# Designing a minibinder for a GYD domain-containing protein

The binder covers a largely hydrophobic face of the target, a GYD domain-containing protein, made up of several strands, their neighbouring loops and a helix near the end of the chain. The 89-residue minibinder meets this face with four strands and a helix of its own.

Target sequence: MPVFVMLTTLTDEGAKTLKNKPARIKEVDREVMDKFGVKIIAQYAVMGPYDFVNILEALDNDTIVKMAIELNSRGTIRTLTMPAIEIDRLIKDLEELSK

Starting binder: GEVEVVLENFEIDVQFFEDEGETVLVVIGERKDDDGDPKVVFVLVMIYDPDTDEIKPYFVMSPDMSDDDKKKIIELIKELIELMKKRRS

Computed backbone of the complex, before any changes:
Amino acid sequence: MPVFVMLTTLTDEGAKTLKNKPARIKEVDREVMDKFGVKIIAQYAVMGPYDFVNILEALDNDTIVKMAIELNSRGTIRTLTMPAIEIDRLIKDLEELSK
Amino acid sequence: GEVEVVLENFEIDVQFFEDEGETVLVVIGERKDDDGDPKVVFVLVMIYDPDTDEIKPYFVMSPDMSDDDKKKIIELIKELIELMKKRRS
């Protein structure tokens, strides 16, 4: 199943929500699985311009787009989601370009 | 801890931490667009699980990057993989 990396930023409303109800993170994880079939493989709070990094499994790009529209429409987070690249294949392809 | 970065065309944020027994490396690479706004151009997440002794890499990269920039990023990834291996041993 295809893998994606999602960066999220909390809005002011999202930060207030998590301060008052930290369990909301896991509720959203269940909602995206139940509604879209998107599995969160790993999820980390990080420093800097983004608040979370998520590793996702999903059926296809269309599924990710539908999930992203839903999440962003709630006004609590903004997302940037990108499909993962197989790193060994990328290295091999770039080594061929150097020949 | 911080990792010495050899890429000069990108602003690189490197985070290295432990979470629930796993060692995690997160690298976010940004480059300014034509308007001077930062744009994410690659992300690397590496997760070392000591129970399996495996490093699982997850990598995303913008398709808009030049071949030369792609090569520079791959060299960085190779260096970070080796750093991750040294730390686990």

All structures and changes in binding described here come from computation, not from experiment. Each candidate adds substitutions to the template, meaning the best design so far, and is compared with it.

## The two sides of the interface

Candidate 1 is Phe59Leu/Lys78Pro. In the binder's fourth strand, Phe59 makes a backbone hydrogen bond to target Ile85 and rests against Ile85, Ile87 and Leu90. Helical Lys78 touches target Ile91 and forms a salt bridge with Glu95. Does this pair make the binder less sticky?

Result: Yes, it is predicted to be far less sticky, and the template stays. Leu59 keeps the backbone bond but otherwise touches only Ile87, while Pro78 has no lasting contact. Lost packing, the missing salt bridge and proline's tendency to disrupt helices could all contribute.

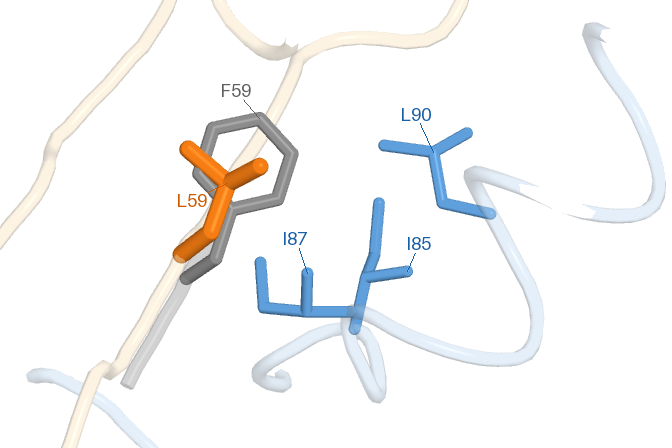
Phe59Leu beside target Ile85, Ile87 and Leu90, with the old side chain gray, the new one orange and target residues blue, as in all close-ups. Throughout, dashed lines are the polar contacts of just the one model drawn; the text goes by what most predictions agree on, which may be fewer bonds.

Candidate 2 is Ile47Leu. Binder Ile47, in the third strand, lies against target Tyr44. What does this substitution do to binding?

Result: Predicted binding becomes much weaker, so Ile47 stays. Leucine still touches Tyr44, but binder Val60 and Met61 lose target Ala84 and Ile85 respectively, while binder Glu30 gains a hydrogen bond to target Tyr50. These shifts hardly explain so large a drop. Isoleucine's branch near the backbone may suit the strand better.

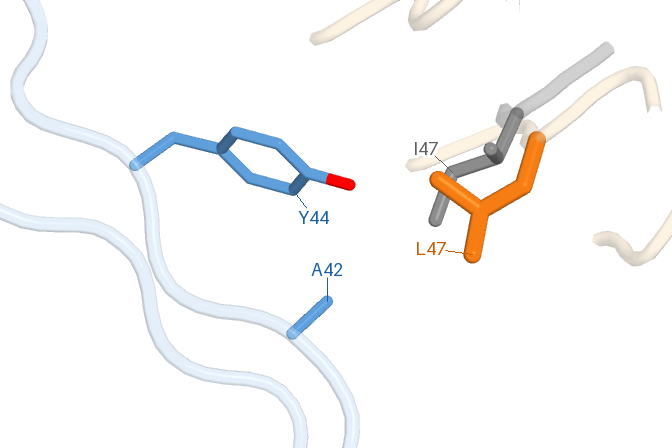
Ile47Leu with target Ala42 and Tyr44.

Candidate 3 is Asp13Glu/Lys70Ser. Binder Asp13, in the first strand, grazes target Met47, and helical Lys70 leans on target Leu94. Is this an improvement?

Result: No, it is a predicted step backward and is dropped. Glu13 only brushes target Pro49, Ser70 makes no sustained contact, and binder Met61 loses target Ile85. Serine lacks lysine's long hydrocarbon stem, which may matter, but the two effects cannot be separated.

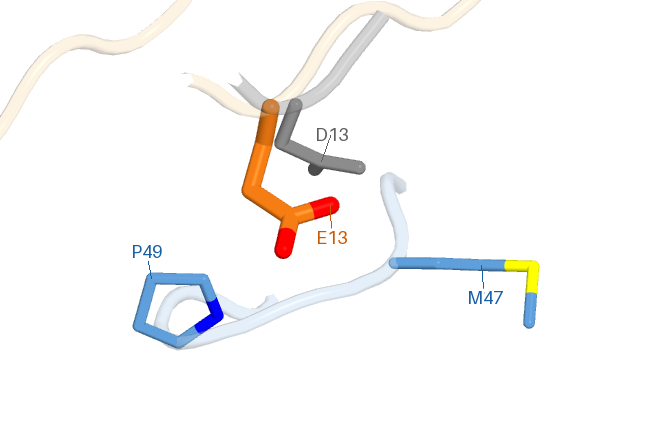
Asp13Glu with target Met47 and Pro49.

Candidate 4 is Gln15Met/Ile47Thr. Binder Gln15, in the first strand, touches target Val46 and Met47 and hydrogen-bonds to the Met47 backbone. Binder Ile47 contacts target Tyr44. How does the affinity compare with the template's?

Result: Predicted affinity falls far short, and the template stays. Met15 keeps the packing but loses the hydrogen bond, and the smaller, polar Thr47 scarcely reaches Tyr44. Either loss could be costly.

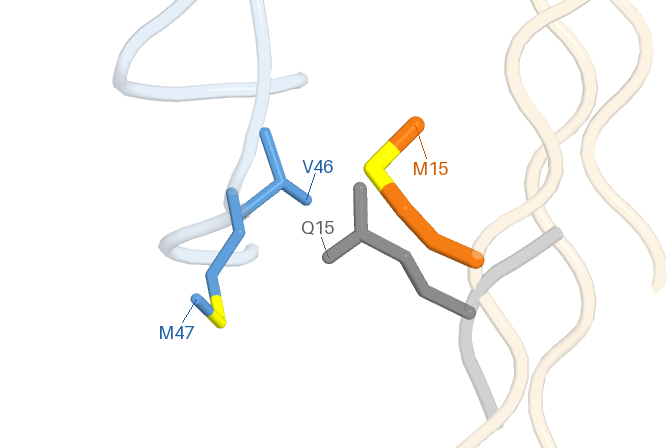
Gln15Met with target Val46 and Met47.

## A binder loop and the flanking contacts

Candidate 5 is Pro63Asp/Ser66Thr. Both positions lie in the binder loop after the fourth strand, and neither has a lasting contact with the target. How is the thermodynamic favourability of binding affected?

Result: It is predicted to go up, and this becomes the template. Neither new residue engages the target, and binder Phe59 even loses target Leu90, so the contacts do not explain the gain. The loop's own shape may benefit from one or both substitutions.

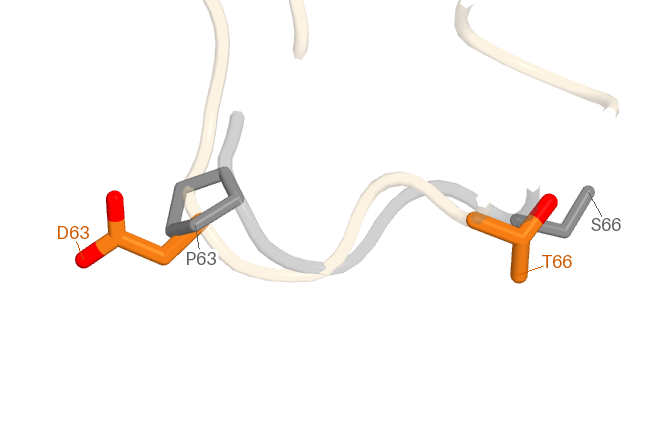
Pro63Asp/Ser66Thr, with no target residue close enough to be drawn.

Candidate 6 is Phe17Leu. In the template, this first-strand residue covers target Tyr44 and Val46. Does the binder become less sticky?

Result: No, it is predicted to be about equally sticky, and Phe17 stays. Leucine keeps Tyr44 and gives up Val46, suggesting that an aromatic ring is dispensable here.

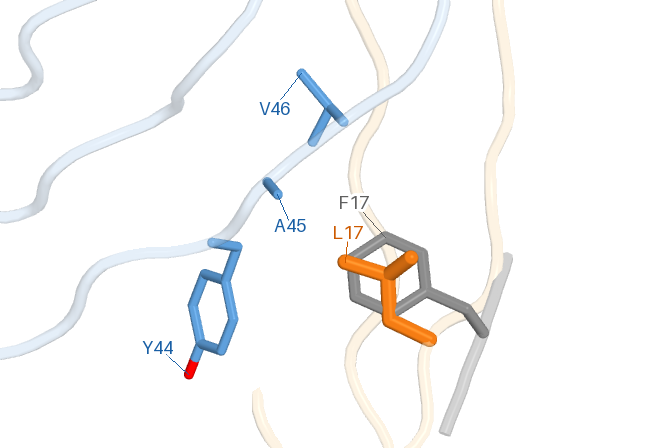
Phe17Leu with target Tyr44, Ala45 and Val46.

Candidate 7 is Ile74Leu. Binder Ile74 sits in a helix, against target Leu90 and Ile91. What is the consequence for binding?

Result: Predicted binding is essentially unchanged, so Ile74 stays. Leucine touches Ile91 and Leu94 instead, while binder Phe59 regains Leu90 and binder Asp67 reaches target Leu97. This hydrophobic helix surface seems to accept either shape.

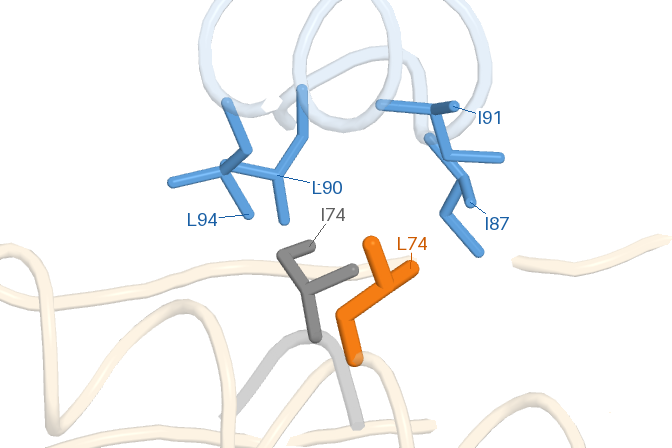
Ile74Leu with target Ile87, Leu90, Ile91 and Leu94.

## The strands at the centre and edges

Candidate 8 is Gln15Asn/Val43Ile. Binder Gln15 touches target Met47 and bonds to its backbone, while third-strand Val43 meets target Val5 and Leu7. Does this improve on the template?

Result: No, it is predicted to be a step backward and is set aside. Both new residues preserve those contacts. Elsewhere, binder Ile28 and Glu30 gain contacts, but Phe17 loses target Val46 and Phe59 loses its packing against target Ile85. A shorter amide or a bulkier central residue might shift the fit.

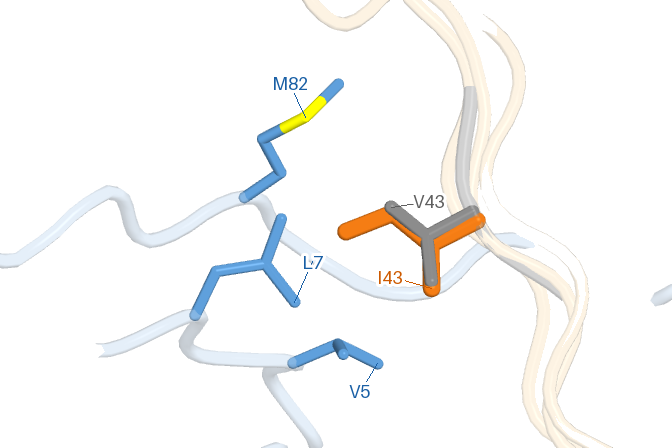
Val43Ile with target Val5, Leu7 and Met82.

Candidate 9 is Val60Ala. Binder Val60, in the fourth strand, touches target Val5, Met82, Pro83 and Ala84. How does this candidate compare in affinity?

Result: It outperforms the template in the prediction and replaces it, carrying Asp63 and Thr66 forward. Alanine touches only Val5 and Met82, and binder Glu22 gains a hydrogen bond to target Tyr44. A smaller side chain may let the surfaces settle together more comfortably.

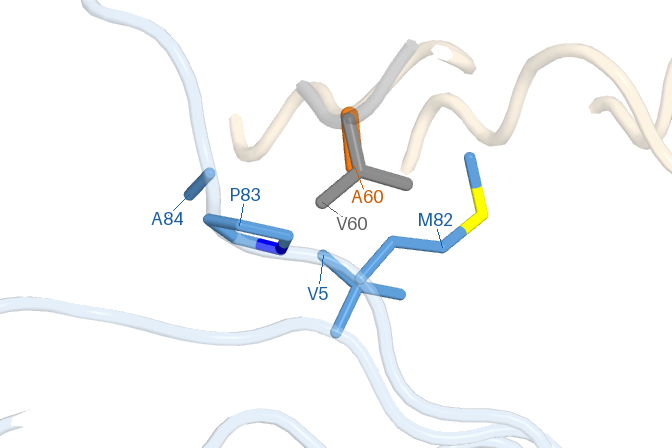
Val60Ala with target Val5, Met82, Pro83 and Ala84.

Candidate 10 is Pro57Val. Binder Pro57, also in the fourth strand, rests on target Ile87. What happens to the favourability of binding?

Result: It is predicted to go down, so Pro57 stays. Valine keeps the contact and adds a backbone hydrogen bond with Ile87. However, binder Val26 loses target Val46, Phe59 loses its packing against target Ile85, and the Glu22 bond disappears. Proline's rigid ring may position the strand better.

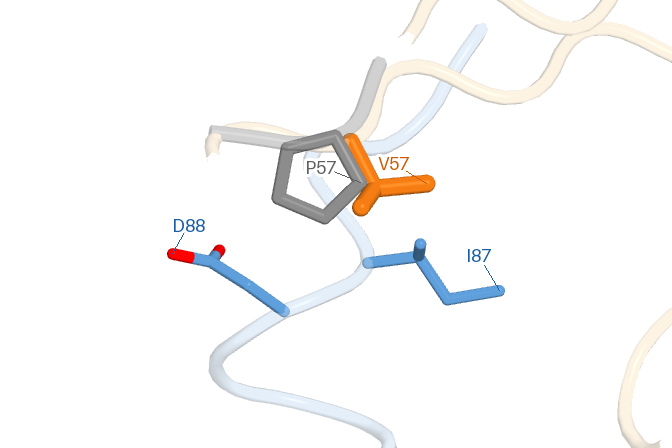
Pro57Val with target Ile87 and Asp88, the old binder overlaid on the new pose.

Candidate 11 is Val24Ile. Binder Val24, in the second strand, contacts target Tyr44. Is the resulting binder less sticky?

Result: No, predicted stickiness is about the same, and Val24 stays. Isoleucine also touches Tyr44, so there seems to be room for it. Binder Glu22 loses its hydrogen bond, which suggests that bond is not essential.

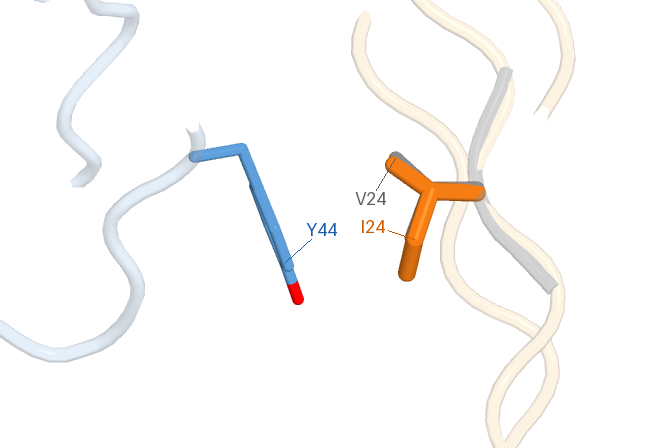
Val24Ile with target Tyr44.

## Around target Tyr44, Met47 and Ile85

Candidate 12 is Glu22Asp/Phe59Ile. Second-strand Glu22 hydrogen-bonds to target Tyr44, and binder Phe59 touches target Ile85 and Ile87, bonding to the Ile85 backbone. What follows for binding?

Result: Binding is predicted to weaken, and the template stays. The shorter Asp22 no longer engages the target, whereas Ile59 keeps phenylalanine's contacts. Binder Val26 loses target Val46 and Ile74 gains target Leu94. Neither substitution can be singled out as the cause.

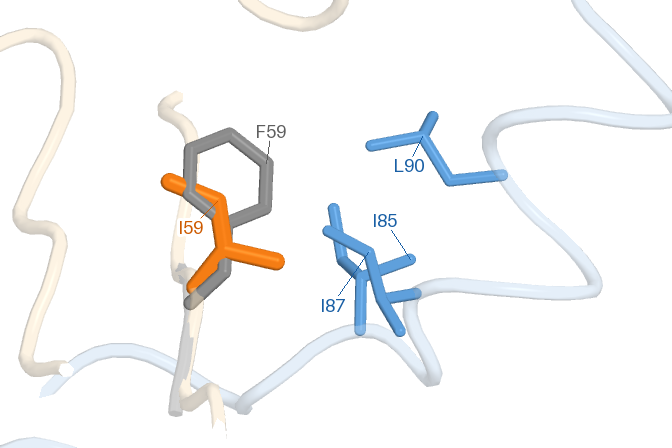
Phe59Ile with target Ile85, Ile87 and Leu90.

Candidate 13 is Glu22Val/Phe59Leu, again replacing the binder's hydrogen-bond partner for target Tyr44 and its ring against target Ile85 and Ile87. Is this an improvement?

Result: No, the prediction is a step backward, and neither substitution is kept. Val22 makes no lasting contact, and Leu59 keeps the backbone bond but nestles only against Ile87. Binder Phe17 and Asp19 also leave Tyr44, so both sides of the interface may loosen.

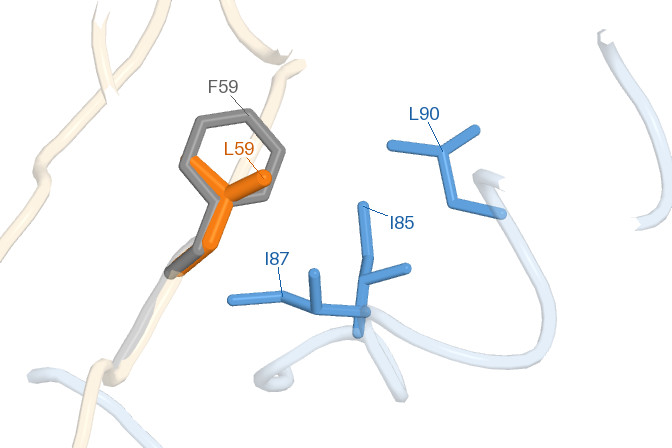
Phe59Leu with target Ile85, Ile87 and Leu90.

Candidate 14 is Asp19Met/Glu30Leu. First-strand Asp19 touches target Tyr44, and second-strand Glu30 skims target Pro49 and Tyr50. How does its affinity compare?

Result: Predicted affinity falls short of the template, which stays. Met19 still touches Tyr44, Leu30 just brushes Pro49, and the Glu22 bond is lost. The contacts explain little, though these edge positions may prefer polar side chains.

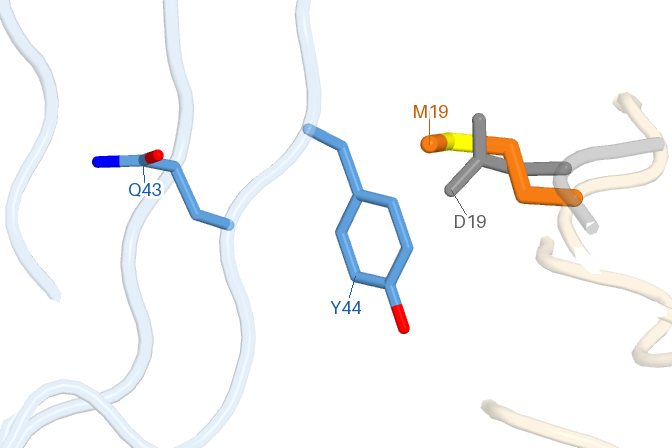
Asp19Met with target Gln43 and Tyr44.

Candidate 15 is Gln15Gly/Ile47Val. Binder Gln15 touches target Val46 and Met47 and bonds to the latter's backbone, while binder Ile47 meets target Tyr44. How does the favourability of binding change?

Result: It drops sharply in the prediction, and the template stays. Gly15 has no sustained contact and Val47 hardly reaches Tyr44. Both substitutions remove side-chain surface, and glycine may also destabilise the strand.

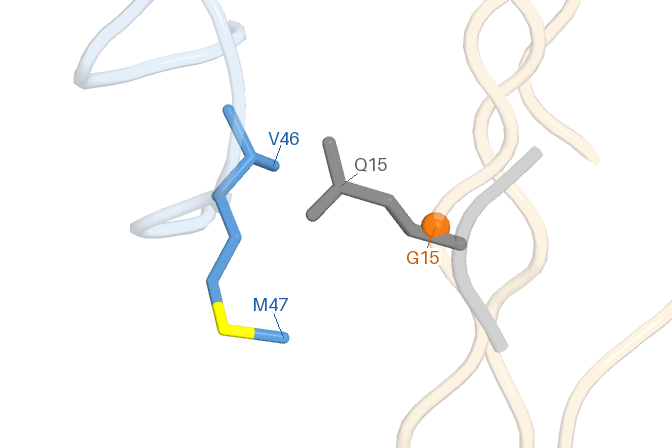
Gln15Gly with target Val46 and Met47.

Candidate 16 is Gln15Glu/Pro57Tyr. Binder Gln15 holds target Val46 and Met47, including the backbone bond, and binder Pro57 touches target Ile87. Does the binder become less sticky?

Result: Yes, it is predicted to be less sticky, so the pair is dropped. Those contacts all survive, although the Glu22 bond does not. Losing proline could suffice, as candidate 10 suggests, but a charge beside hydrophobic residues may also cost something.

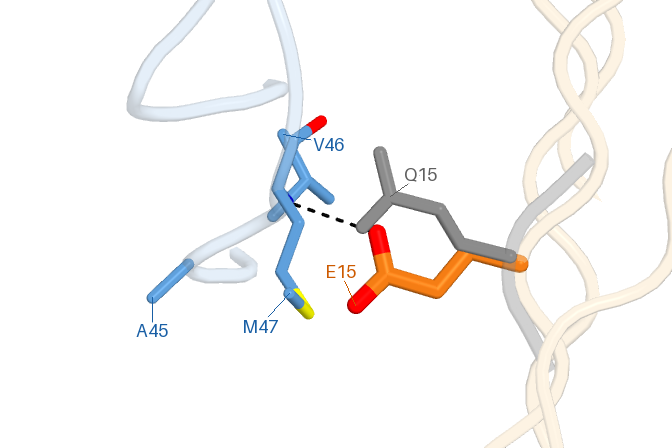
Gln15Glu with target Ala45, Val46 and Met47.

Candidate 17 is Met61Ile. Binder Met61, in the fourth strand, reaches target Ile85 and Leu90. What does this do to binding?

Result: Predicted binding is about unchanged, and Met61 stays. Isoleucine touches only Ile85, suggesting that the longer reach to Leu90 adds little.

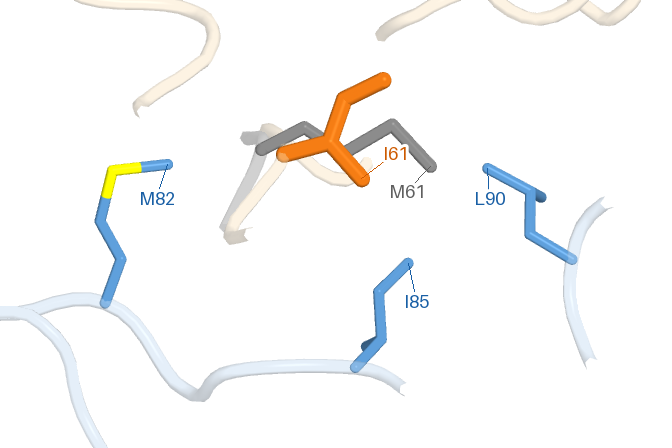
Met61Ile with target Met82, Ile85 and Leu90.

## What this target wants from a binder

The best design is candidate 9, which carries Val60Ala/Pro63Asp/Ser66Thr. It is predicted to bind better than the starting design, with a confidently modelled interface.

Final binder: GEVEVVLENFEIDVQFFEDEGETVLVVIGERKDDDGDPKVVFVLVMIYDPDTDEIKPYFAMSDDMTDDDKKKIIELIKELIELMKKRRS

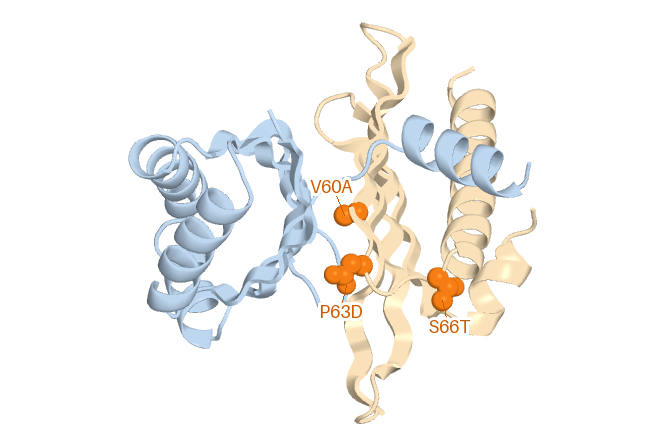
The final complex, with the target pale blue, the binder pale orange and the side chains that differ from the start as orange spheres.

The predictions favor a hydrophobic centre that is not overfilled. Binder Val40, Val43, Val45 and Tyr58 cover target Val3, Val5, Leu7 and Ile55, and alanine does better than valine at binder position 60, facing target Val5 and Met82.

Against target Tyr44, they favor isoleucine at binder position 47, where even leucine is costly. Along target Ile85 and Ile87, they favor a paired strand with Pro57 and Phe59, and beside target Met47, the hydrogen-bonding Gln15. The evidence for Phe59 and Gln15 comes only from paired substitutions, as does the support for Asp63 and Thr66 in the loop.

Binder positions 17, 24, 61 and 74 tolerate the similar hydrophobic residues tried. The predictions argue against reshaping Ile47 or replacing Pro57 and, less certainly, against proline in the binder's helix or hydrophobic replacements for its acidic edge residues. Extra contacts alone are no guarantee of stronger predicted binding.